The surface this binder covers is a patch of packed helices edged by a loop. It belongs to a DUF222 domain-containing protein from Micrococcales, and the binder is a three-helix minibinder. Every verdict on binding here comes from a computed prediction, as do the structures; nothing was measured.

Target sequence: MRRLDRTLLDSYLGDHLAGAEGGSARFGRMAEAYADSPLGPALARIAQEVTDERDWLHDTAHRLGVRPSVVKRVGLAAVERVGRLKPNGRLTDPSPLTAVLEIDLMRGAVIAKRGLWETLHIWADDLGLDPAQLQRLLDQADEQIATLTRLGQVAREQAFAEDGEPGRPAEEAR

Starting binder sequence: NDDAADYAFMLFVGSSAVRQSLGDSEENRRLLRRLSEAGESGDPEEILRAASTAVRTALSRDDDN

A model of the two together, with the target as the first chain:
């Protein structure tokens, strides 16, 4: 009979709650920053989805008995790993590569979140969680990853095209 | 401050990607060192680069598997 390590799980959930806050905020800022590009509509949709997921995770962690002090302490420890902040440059002239880097980062964020859903799915019965709900979260994460992969291709075409134009049609390459 | 939380988020994502790669390779140690150095710099552009590189490296390994 397996035993669930609640101390380790609570810390893991705390990490991912902080990640969900950060991920929701960053997808929202990206949706605004890229609203006038082909990236915008999908980023806005994903931003709403991950915000809803953050809310579900928050409520679920509370039901599981994760103490607010654990969540706060984990979040503070994460911030303490950052050195002395340089002023946030409100980028008035961002590099074309920025979108590529941000989308690559956010694909990684969704993959990490998917790992949490897998963990909860494996232990769902022990935690009193609905396995069907966790499967839906896993499926949604897979769709988000696929979408971000396509957006990454678009961002790369834009970043390396002259004056930010879309890449040339494959027709010219034949 | 929202900047500190965002920088910590990027570092979390990058380190998670490295840890999911499994194993204790020289490349994984180098990626973790780069993440730590970027975090210590407090520079969001350096942090974004280091974290995005870690993610891209981890995704490349998944494609090979």
């Amino acid at each position: 009979m397996r035993r669930l390590d609640r101390t380790l799980l609570d810390s893991y959930l705390g990490d991912h709650l902080a990640g969900a806050e950060g991920g929701s905020a960053r997808f929202g800022r990206m949706a605004e920053a890229y609203a006038d590009s082909p990236l915008g509509p999908a980023l806005a949709r994903i931003a709403q989805e991950v915000t809803d997921e953050r809310d579900w995770l928050h409520d679920t962690a509370h039901r599981l008995g994760v103490r607010p002090s654990v969540v706060k302490r984990v979040g503070l420890a994460a911030v303490e790993r950052v050195g002395r902040l340089k002023p946030n440059g409100r980028l008035t002239d961002p590099s074309p590569l920025t979108a590529v880097l941000e989308i690559d980062l956010m694909r990684g964020a969704v993959i990490a979140k998917r790992g949490l859903w897998e963990t909860l799915h494996i232990w769902a019965d022990d935690l009193g969680l609905d396995p069907a709900q966790l499967q839906r979260l896993l499926d949604q994460a897979d769709e988000q990853i696929a979408t971000l992969t396509r957006l990454g291709q678009v961002a790369r075409e834009q970043a390396f095209a002259e004056d930010g134009e879309p890449g040339r049609p494959a027709e010219e390459a034949r | 401050n929202d900047d500190a939380a965002d920088y910590a988020f990027m570092l979390f994502v990058g380190s998670s990607a490295v840890r999911q790669s499994l194993g204790d390779s020289e490349e994984n140690r180098r990626l973790l060192r780069r993440l730590s150095e970027a975090g210590e710099s407090g520079d969001p552009e350096e942090i974004l680069r280091a974290a995005s590189t870690a993610v891209r490296t981890a995704l490349s390994r998944d494609d090979d598997n």

On the target, one helix offers D15, G19, G22, G23, R26 and R29. A second contributes A78 and V79, then runs into the loop from V82 to N88. A third supplies L101, E102, D104, L105, G108, A109 and I111. The patch is therefore mixed: greasy side chains, glycines that leave room, and arginines that carry positive charge.

In the starting design, the binder's helix 1 does much of the work. F9 sits among the target's G19, G22, G23, R26, M106 and A109, while D6 forms salt bridges with R26 and R29. From helix 3, L48 lies against L101, E102 and L105. This design is the first incumbent, the one each variant must beat.

## Trial 1

Q: In helix 1, A5 only grazes the target's V79, M10 lies against R26 and L105, and F12 rests on D15 and G19. Is A5V + M10I + F12E harmful or helpful?

A: Harmful, apparently: binding is predicted to be weaker, and the incumbent stays. V5 now rests on V79, I10 keeps L105 but loses R26, and E12 forms a salt bridge with R81. F9 loses A109 and V13 loses G108. Perhaps an acid beside acidic D15 is a poor exchange for an aromatic ring, though the three mutations aren't separated.

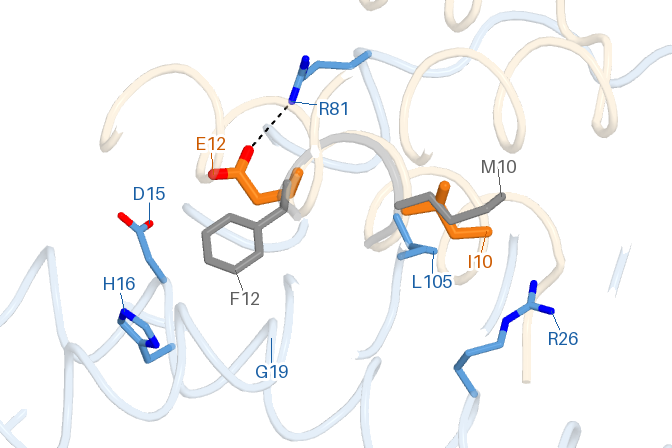
Close-up of F12E and M10I, old side chains gray and new ones orange, with the target's D15, H16, G19, R26, R81 and L105 in blue. Only one of the repeated predictions is pictured each time, with dashes for its possible hydrogen bonds; a bond that most other predictions lack is treated as absent in the text.

## Trial 2

Q: S16, late in helix 1, just reaches the target's A112. S52, in helix 3, lies against L101 and hydrogen-bonds to its backbone. What's the verdict on S16H + S52A?

A: Favourable: binding is predicted to improve. H16 now lies firmly against A112, while A52 keeps its packing on L101 but gives up the hydrogen bond. The larger histidine probably covers more of the target, though the pair isn't split. Both mutations carry forward in the new incumbent.

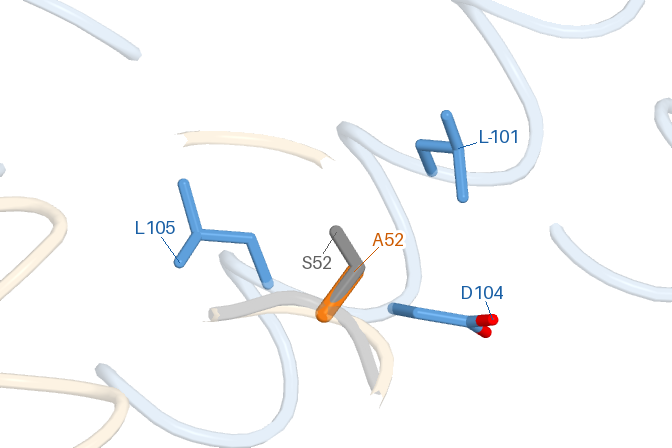
Close-up of S52A with the target's L101, D104 and L105.

## Trial 3

Q: A4, near the start of helix 1, nestles against the target's V79 and L85. A17, at the far end, has no lasting contact. I'd be much obliged if you could tell me whether A4E + A17S improves the affinity of this binder for the target.

A: No, predicted affinity drops, and the incumbent stays. E4 only skims L85, and S17 just reaches G108. Y7 loses its hydrogen bond to the backbone of K86, and the backbone pairings of G39 with G83 and G42 with K86 also go. Those losses along the loop may explain the drop, but not which mutation causes it.

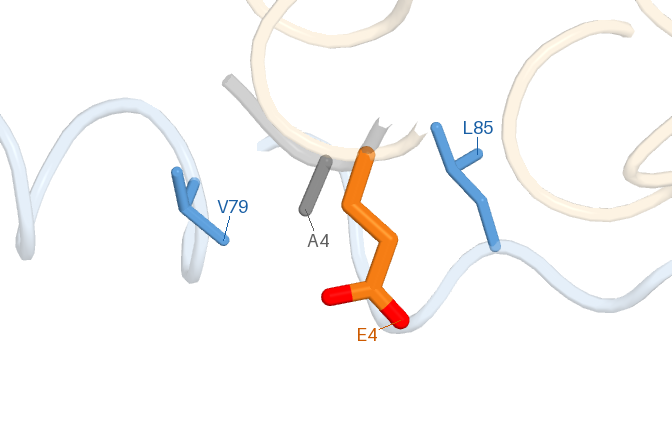
Close-up of A4E with the target's V79 and L85.

## Trial 4

Q: The binder's H16 covers the target's A112, P44 lightly touches K86, P87 and N88, and L59 in helix 3 rests on I111. How would H16M + P44L + L59Y change the binder's engagement with the target?

A: It is predicted to weaken engagement by a large margin, so the incumbent holds. The whole binder shifts. M16 meets the target's own H16, L44 meets L91, and Y59 touches G108 and I111. A4 loses L85, Y7 loses its bond to K86, and V13 loses G108. The contacts don't show which mutation drives the shift.

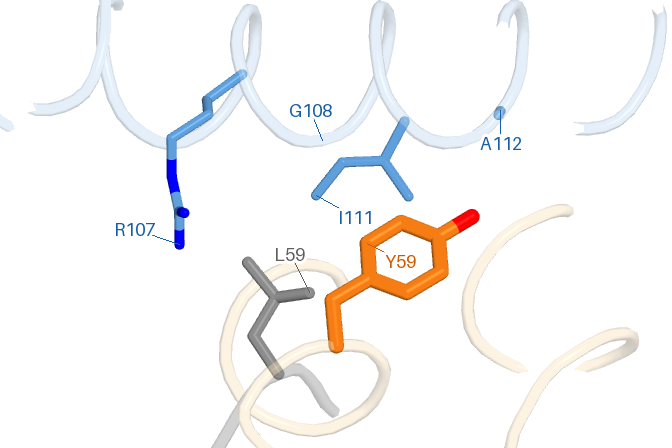
Close-up of L59Y with the target's R107, G108, I111 and A112.

## Trial 5

Q: A4 again starts against the target's V79 and L85, and L59 against I111. For my report I need a short answer, if you would be so kind: what is the expected effect of A4E + L59Y on binding?

A: Expected to have no real effect; the incumbent stays. E4 keeps L85 but not V79, while Y59 keeps I111 and adds G108. A small loss and a small gain may simply cancel. In this company, at least, a glutamate at position 4 is tolerated.

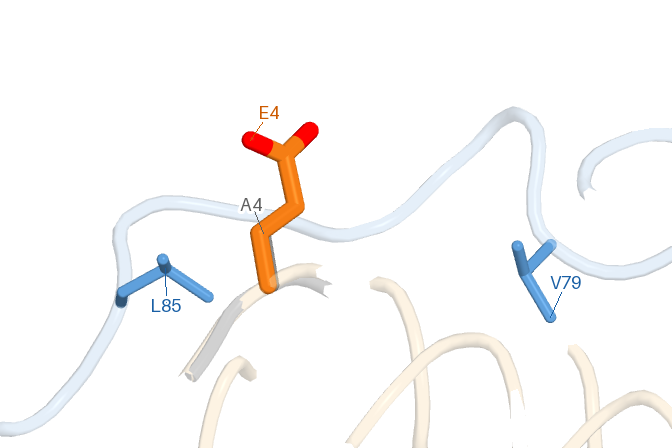
Close-up of A4E with the target's V79 and L85.

## Trial 6

Q: D6, in helix 1, makes salt bridges with the target's R26 and R29. R56, in helix 3, lies against D104 but also sits near R156, which has the same charge. Is D6A + R56K harmful or helpful?

A: Harmful, apparently, and by a large predicted margin; the incumbent stays. The model no longer places the binder reliably, so there are no new contacts to read. Since lysine preserves the positive charge at 56, losing the negative charge at 6 is the likelier culprit, but the two changes came together.

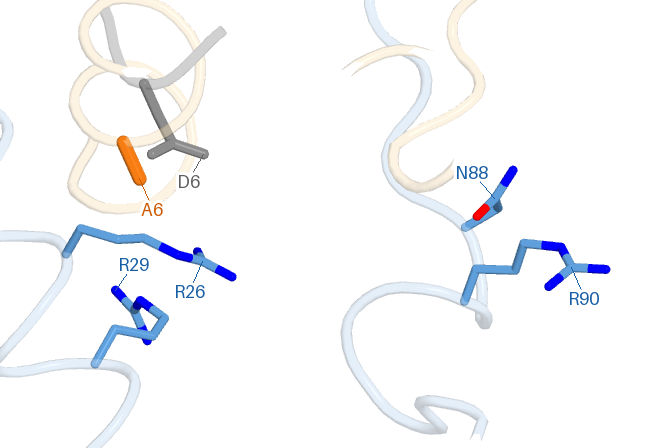
Close-up of D6A with the target's R26, R29, N88 and R90.

## Trial 7

Q: D3 lightly touches the target's P87 and N88. F9 fills the space among G19, G22, G23, R26, M106 and A109, and L48 covers L101, E102 and L105. What's the verdict on D3S + F9E + L48N?

A: Unfavourable, with much weaker binding predicted, so the incumbent stays. The modelled placement is too uncertain to interpret. A likely reason is that charge and polarity replace two greasy side chains at the heart of the interface, though D3S can't be excluded.

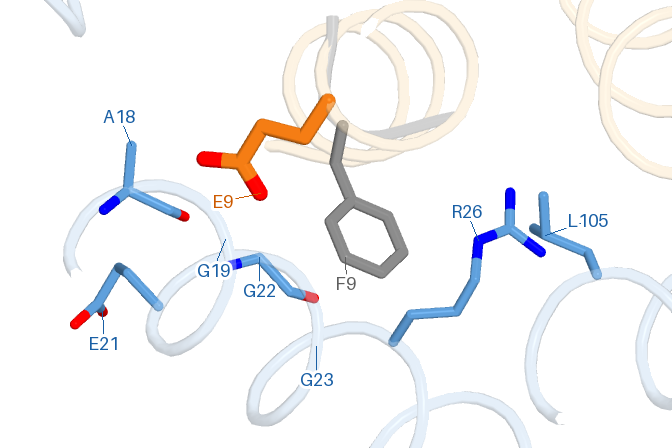
Close-up of F9E, the variant laid onto the earlier design's pose, with the target's A18, G19, E21, G22, G23, R26 and L105.

## Trial 8

Q: Now F9 and L48, with the same target neighbours as before, both become tyrosine. I'd be much obliged if you could tell me whether F9Y + L48Y improves the affinity of this binder for the target.

A: No, predicted affinity drops sharply, and the incumbent remains. Again the model finds no dependable placement. Tyrosine is aromatic like phenylalanine but carries a polar hydroxyl, and it is bulkier than leucine, so either site may resist it. The variant doesn't say which.

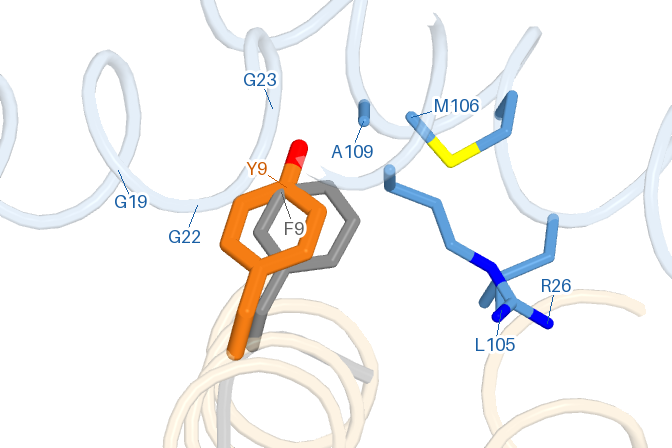
Close-up of F9Y with the target's G19, G22, G23, R26, L105, M106 and A109.

## Trial 9

Q: Y7, in helix 1, lies against the target's V82 and L85 and hydrogen-bonds to the backbone of K86. R56 lies against D104, and D63, in the tail, touches nothing lasting. How would Y7K + R56T + D63E change the binder's engagement with the target?

A: It leaves predicted engagement about the same, so the incumbent stays. K7 has no lasting contact, T56 still rests on D104, and E63 remains free. A4 loses L85, A8 loses V79, and G39 loses its pairing with G83. The contacts don't explain why so much can go at so little cost.

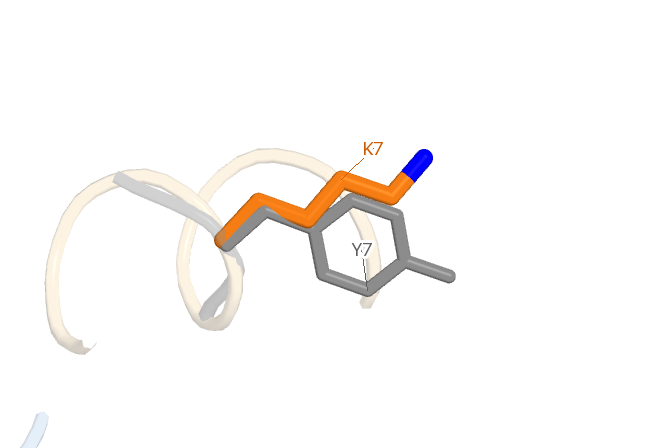
Close-up of Y7K, the old binder laid onto the new pose, with no target residue near enough to be drawn.

## Trial 10

Q: Y7 starts from the same contacts with V82, L85 and K86, while V55, in helix 3, rests on the target's G108. For my report I need a short answer, if you would be so kind: what is the expected effect of Y7K + V55A on binding?

A: Expected to diminish binding; the incumbent stays. K7 only grazes P87, and A55 only grazes D104 and G108. A52 gains L105, but A4 loses L85, G39 loses G83 and D43 loses K86. Because Y7K was tolerated in other company, the smaller side chain at 55 is a suspect, not a proven cause.

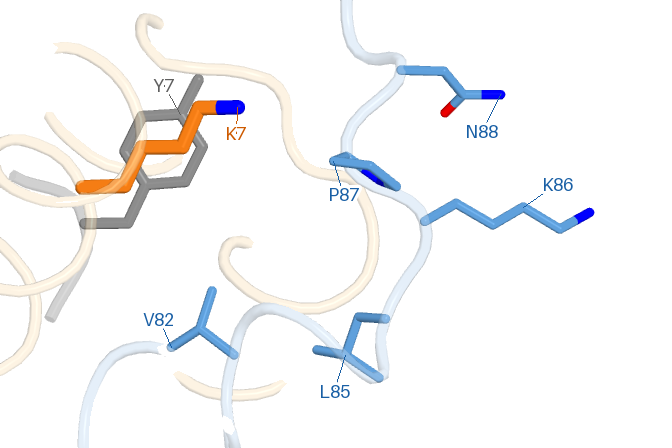
Close-up of Y7K with the target's V82, L85, K86, P87 and N88.

## Trial 11

Q: At the binder's front end, N1 brushes the target's L85 and D3 brushes P87 and N88. Is N1L + D3N harmful or helpful?

A: Harmful, apparently, with a large predicted loss, and the incumbent stays. L1 finds no lasting contact, and N3 lightly meets L85, G89 and R90. F12 gains D15 and P44 gains G89 and R90, but A4 loses L85, Y7 its bond to K86, and M10 its hold on R26. These contacts don't fully account for so large a drop.

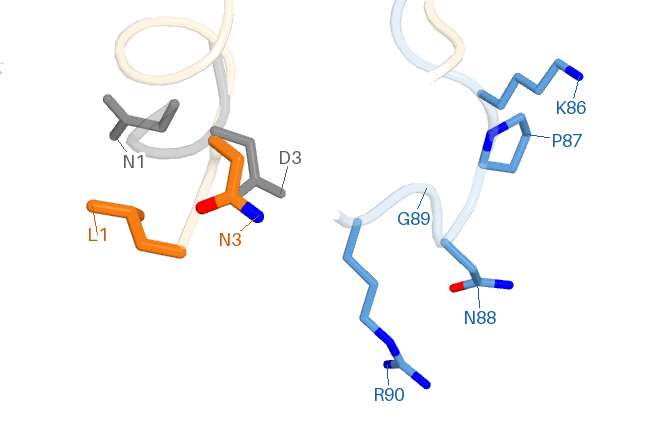
Close-up of D3N and N1L with the target's K86, P87, N88, G89 and R90.

## Trial 12

Q: A5 skims the target's V79, F12 has only light contact with D15 and G19, and D64, in the tail, touches nothing lasting. What's the verdict on A5Q + F12W + D64R?

A: Favourable: binding is predicted to improve. W12 hydrogen-bonds to D15 and lies against D15, H16, G19 and A112. Q5 still only skims V79, and R64 stays free. The larger aromatic probably brings the gain, since only its contacts grow, though the mutations weren't tested apart. All three carry forward in the new incumbent.

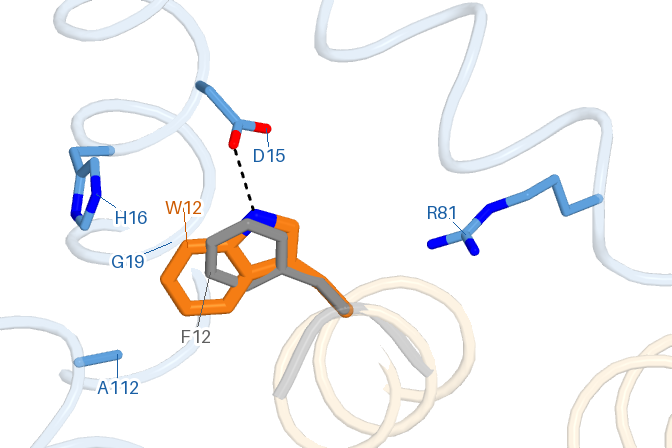
Close-up of F12W with the target's D15, H16, G19, R81 and A112.

## Trial 13

Q: D3 lightly touches the target's L85, E45 lightly touches D93, and L59 rests on I111. I'd be much obliged if you could tell me whether D3E + E45D + L59Y improves the affinity of this binder for the target.

A: No, predicted affinity is about steady, and the incumbent stays. E3 loses its slight contact, D45 brushes L91, and Y59 touches G108 as well as I111. Both acid swaps preserve the negative charge, which may be why little changes.

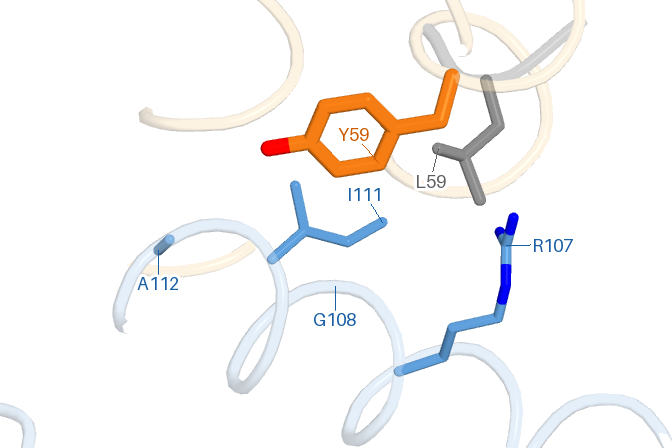
Close-up of L59Y with the target's R107, G108, I111 and A112.

## Trial 14

Q: L59 still rests on the target's I111, and D63 still hangs free. How would L59Y + D63E change the binder's engagement with the target?

A: It leaves predicted engagement about the same; the incumbent stays. Y59 rests on I111 just as the leucine did, and E63 touches nothing lasting. Either side chain seems able to cover I111.

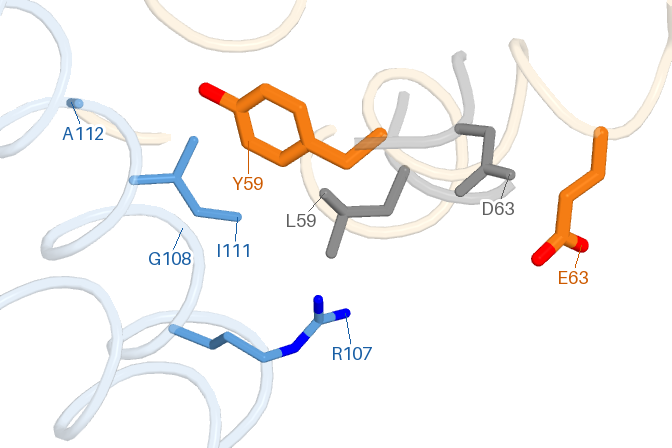
Close-up of L59Y and D63E with the target's R107, G108, I111 and A112.

## Trial 15

Q: Y7 holds V82, L85 and the backbone of K86, F9 fills its place among the target's glycines, and L11 lightly touches R81 and V82. For my report I need a short answer, if you would be so kind: what is the expected effect of Y7S + F9T + L11Y on binding?

A: Expected to diminish binding greatly, so the incumbent stays. The binder shifts. S7 hydrogen-bonds to the backbone of G89, T9 hydrogen-bonds to R26, and Y11 lies against R81. D3 and D6 gain R90, and D6's backbone bonds to R26, but A4 loses L85 and A8 loses A78 and V79. Threonine is probably too small and polar to replace F9.

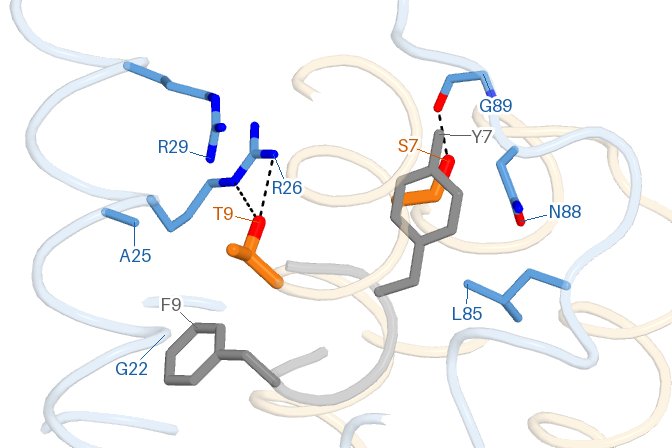
Close-up of F9T and Y7S with the target's G22, A25, R26, R29, L85, N88 and G89.

## Trial 16

Q: A4 rests on the target's L85, and Q5, beside it, skims V79. Is A4D + Q5V harmful or helpful?

A: Harmful, apparently: weaker binding is predicted, and the incumbent stays. Neither D4 nor V5 makes a lasting contact. Y7 loses V82 and L85, and A8 loses A78. Aspartate is charged like the glutamate tried earlier but shorter, so it may not reach L85 as well.

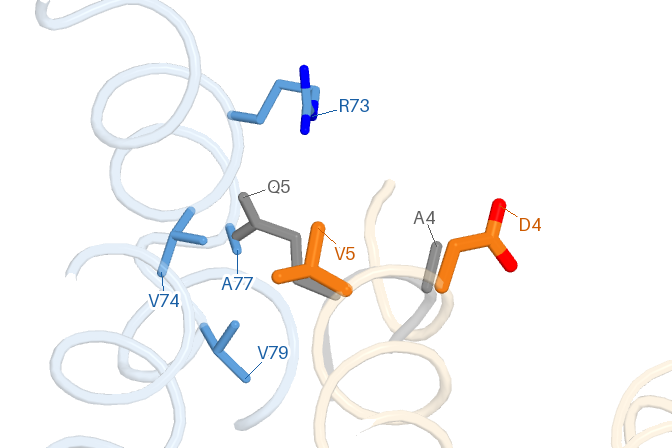
Close-up of A4D and Q5V, the old binder laid onto the new pose, with the target's R73, V74, A77 and V79.

## Trial 17

Q: W12 bonds to the target's D15 and covers H16, G19 and A112. E40, in helix 2, brushes R81, G83 and R84, and L48 covers L101, E102 and L105. What's the verdict on W12K + E40T + L48Y?

A: Unfavourable, with much weaker binding predicted; the incumbent stays. K12 forms a salt bridge with D15, T40 brushes R81 and G83, and Y48 hydrogen-bonds to R26 and E102 while lying against R26 and L91. P44 gains G89, but A4 loses L85 and M10 loses R26. The new polar contacts probably don't repay the lost greasy packing.

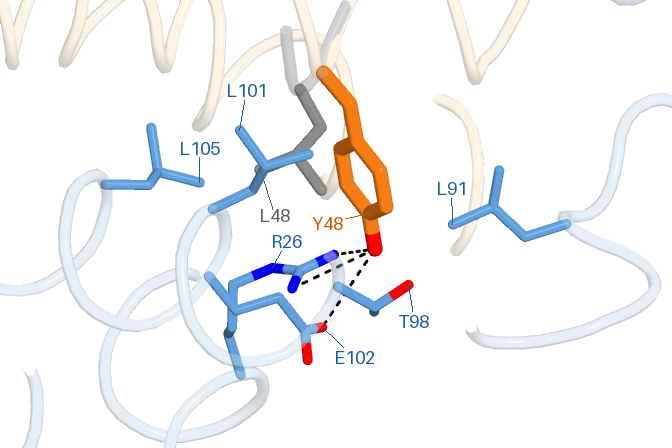
Close-up of L48Y with the target's R26, L91, T98, L101, E102 and L105.

## Trial 18

Q: W12 keeps the contacts just described, V13 rests on the target's L105, G108 and A109, and A52 on L101. I'd be much obliged if you could tell me whether W12F + V13A + A52S improves the affinity of this binder for the target.

A: No, predicted affinity drops sharply, and the incumbent stays. F12 lies against D15, G19 and V74 without the hydrogen bond, A13 only grazes L105, and S52 keeps L101. D6 gains packing on R26, but A4 loses L85, F9 loses A109 and L48 loses L105. F12 and S52 both featured in the starting design, so the shrunken side chain at 13 is a leading suspect.

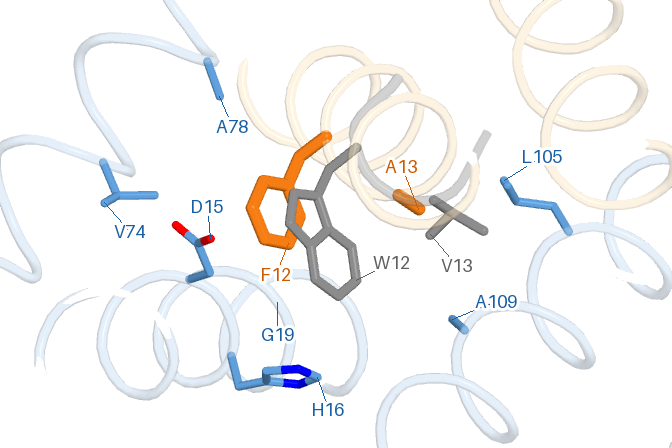
Close-up of W12F and V13A with the target's D15, H16, G19, V74, A78, L105 and A109.

## Trial 19

Q: S41, in helix 2, brushes the target's R84 and K86, D43 lies against K86, and L48 covers L101, E102 and L105. How would S41D + D43E + L48K change the binder's engagement with the target?

A: It is predicted to weaken engagement greatly, so the incumbent stays. D41 makes a backbone hydrogen bond to K86, E43 adds a salt bridge to K86, and K48 pairs with E102 but sits close to R26. A4 loses L85 and M10 loses R26. Placing a positive charge near R26, where a greasy side chain had been, is the likeliest fault.

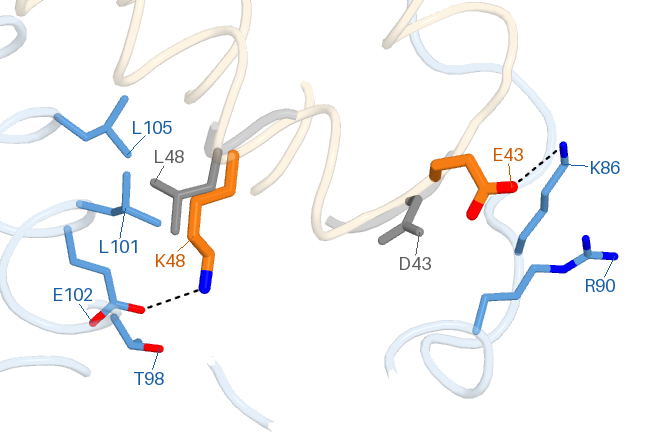
Close-up of L48K and D43E with the target's K86, R90, T98, L101, E102 and L105.

## The overall best

The best design overall is the variant from trial 12, predicted to bind better than the start. It carries S16H + S52A + A5Q + F12W + D64R.

Final binder sequence: NDDAQDYAFMLWVGSHAVRQSLGDSEENRRLLRRLSEAGESGDPEEILRAAATAVRTALSRDDRN

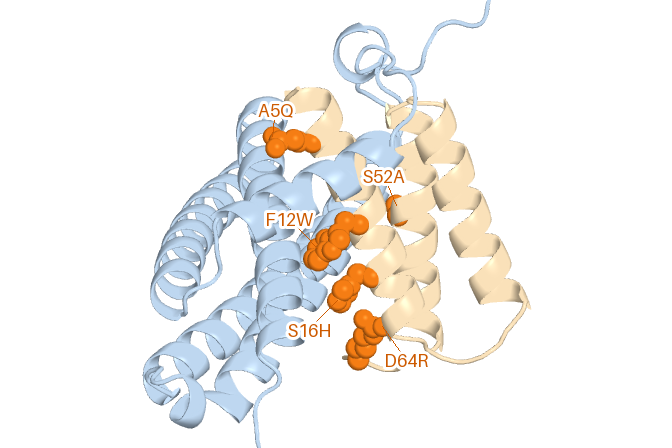
The whole final complex, target pale blue and binder pale orange, with the side chains that differ from the start as orange spheres.

## What this target wants from a binder

The predictions favor a greasy core. Position 9 wants phenylalanine among the target's glycines: glutamate, tyrosine and threonine all appear in variants that fall far behind. Position 48 wants leucine against L101 and L105, since asparagine, tyrosine and lysine fare just as badly. Neither site was ever changed alone, so the case is strong but not airtight.

Position 12 favors a large aromatic, with tryptophan the best seen, beside D15 and G19. Position 6 appears to want an acid facing R26 and R29, though that rests on one paired test. Valine at 13 and histidine at 16 also look worth keeping, with similar doubt.

Elsewhere there is more freedom. Position 59 accepts leucine or tyrosine over I111. Position 7 tolerates lysine in one variant but not clearly in another. At position 4, small alanine is the safer choice beside L85, because acids give mixed results. At position 3, glutamate is tolerated, whereas the variants that lose the acid do badly.

What to avoid, then, is polarity or charge in the greasy core, even when it earns a new salt bridge or hydrogen bond.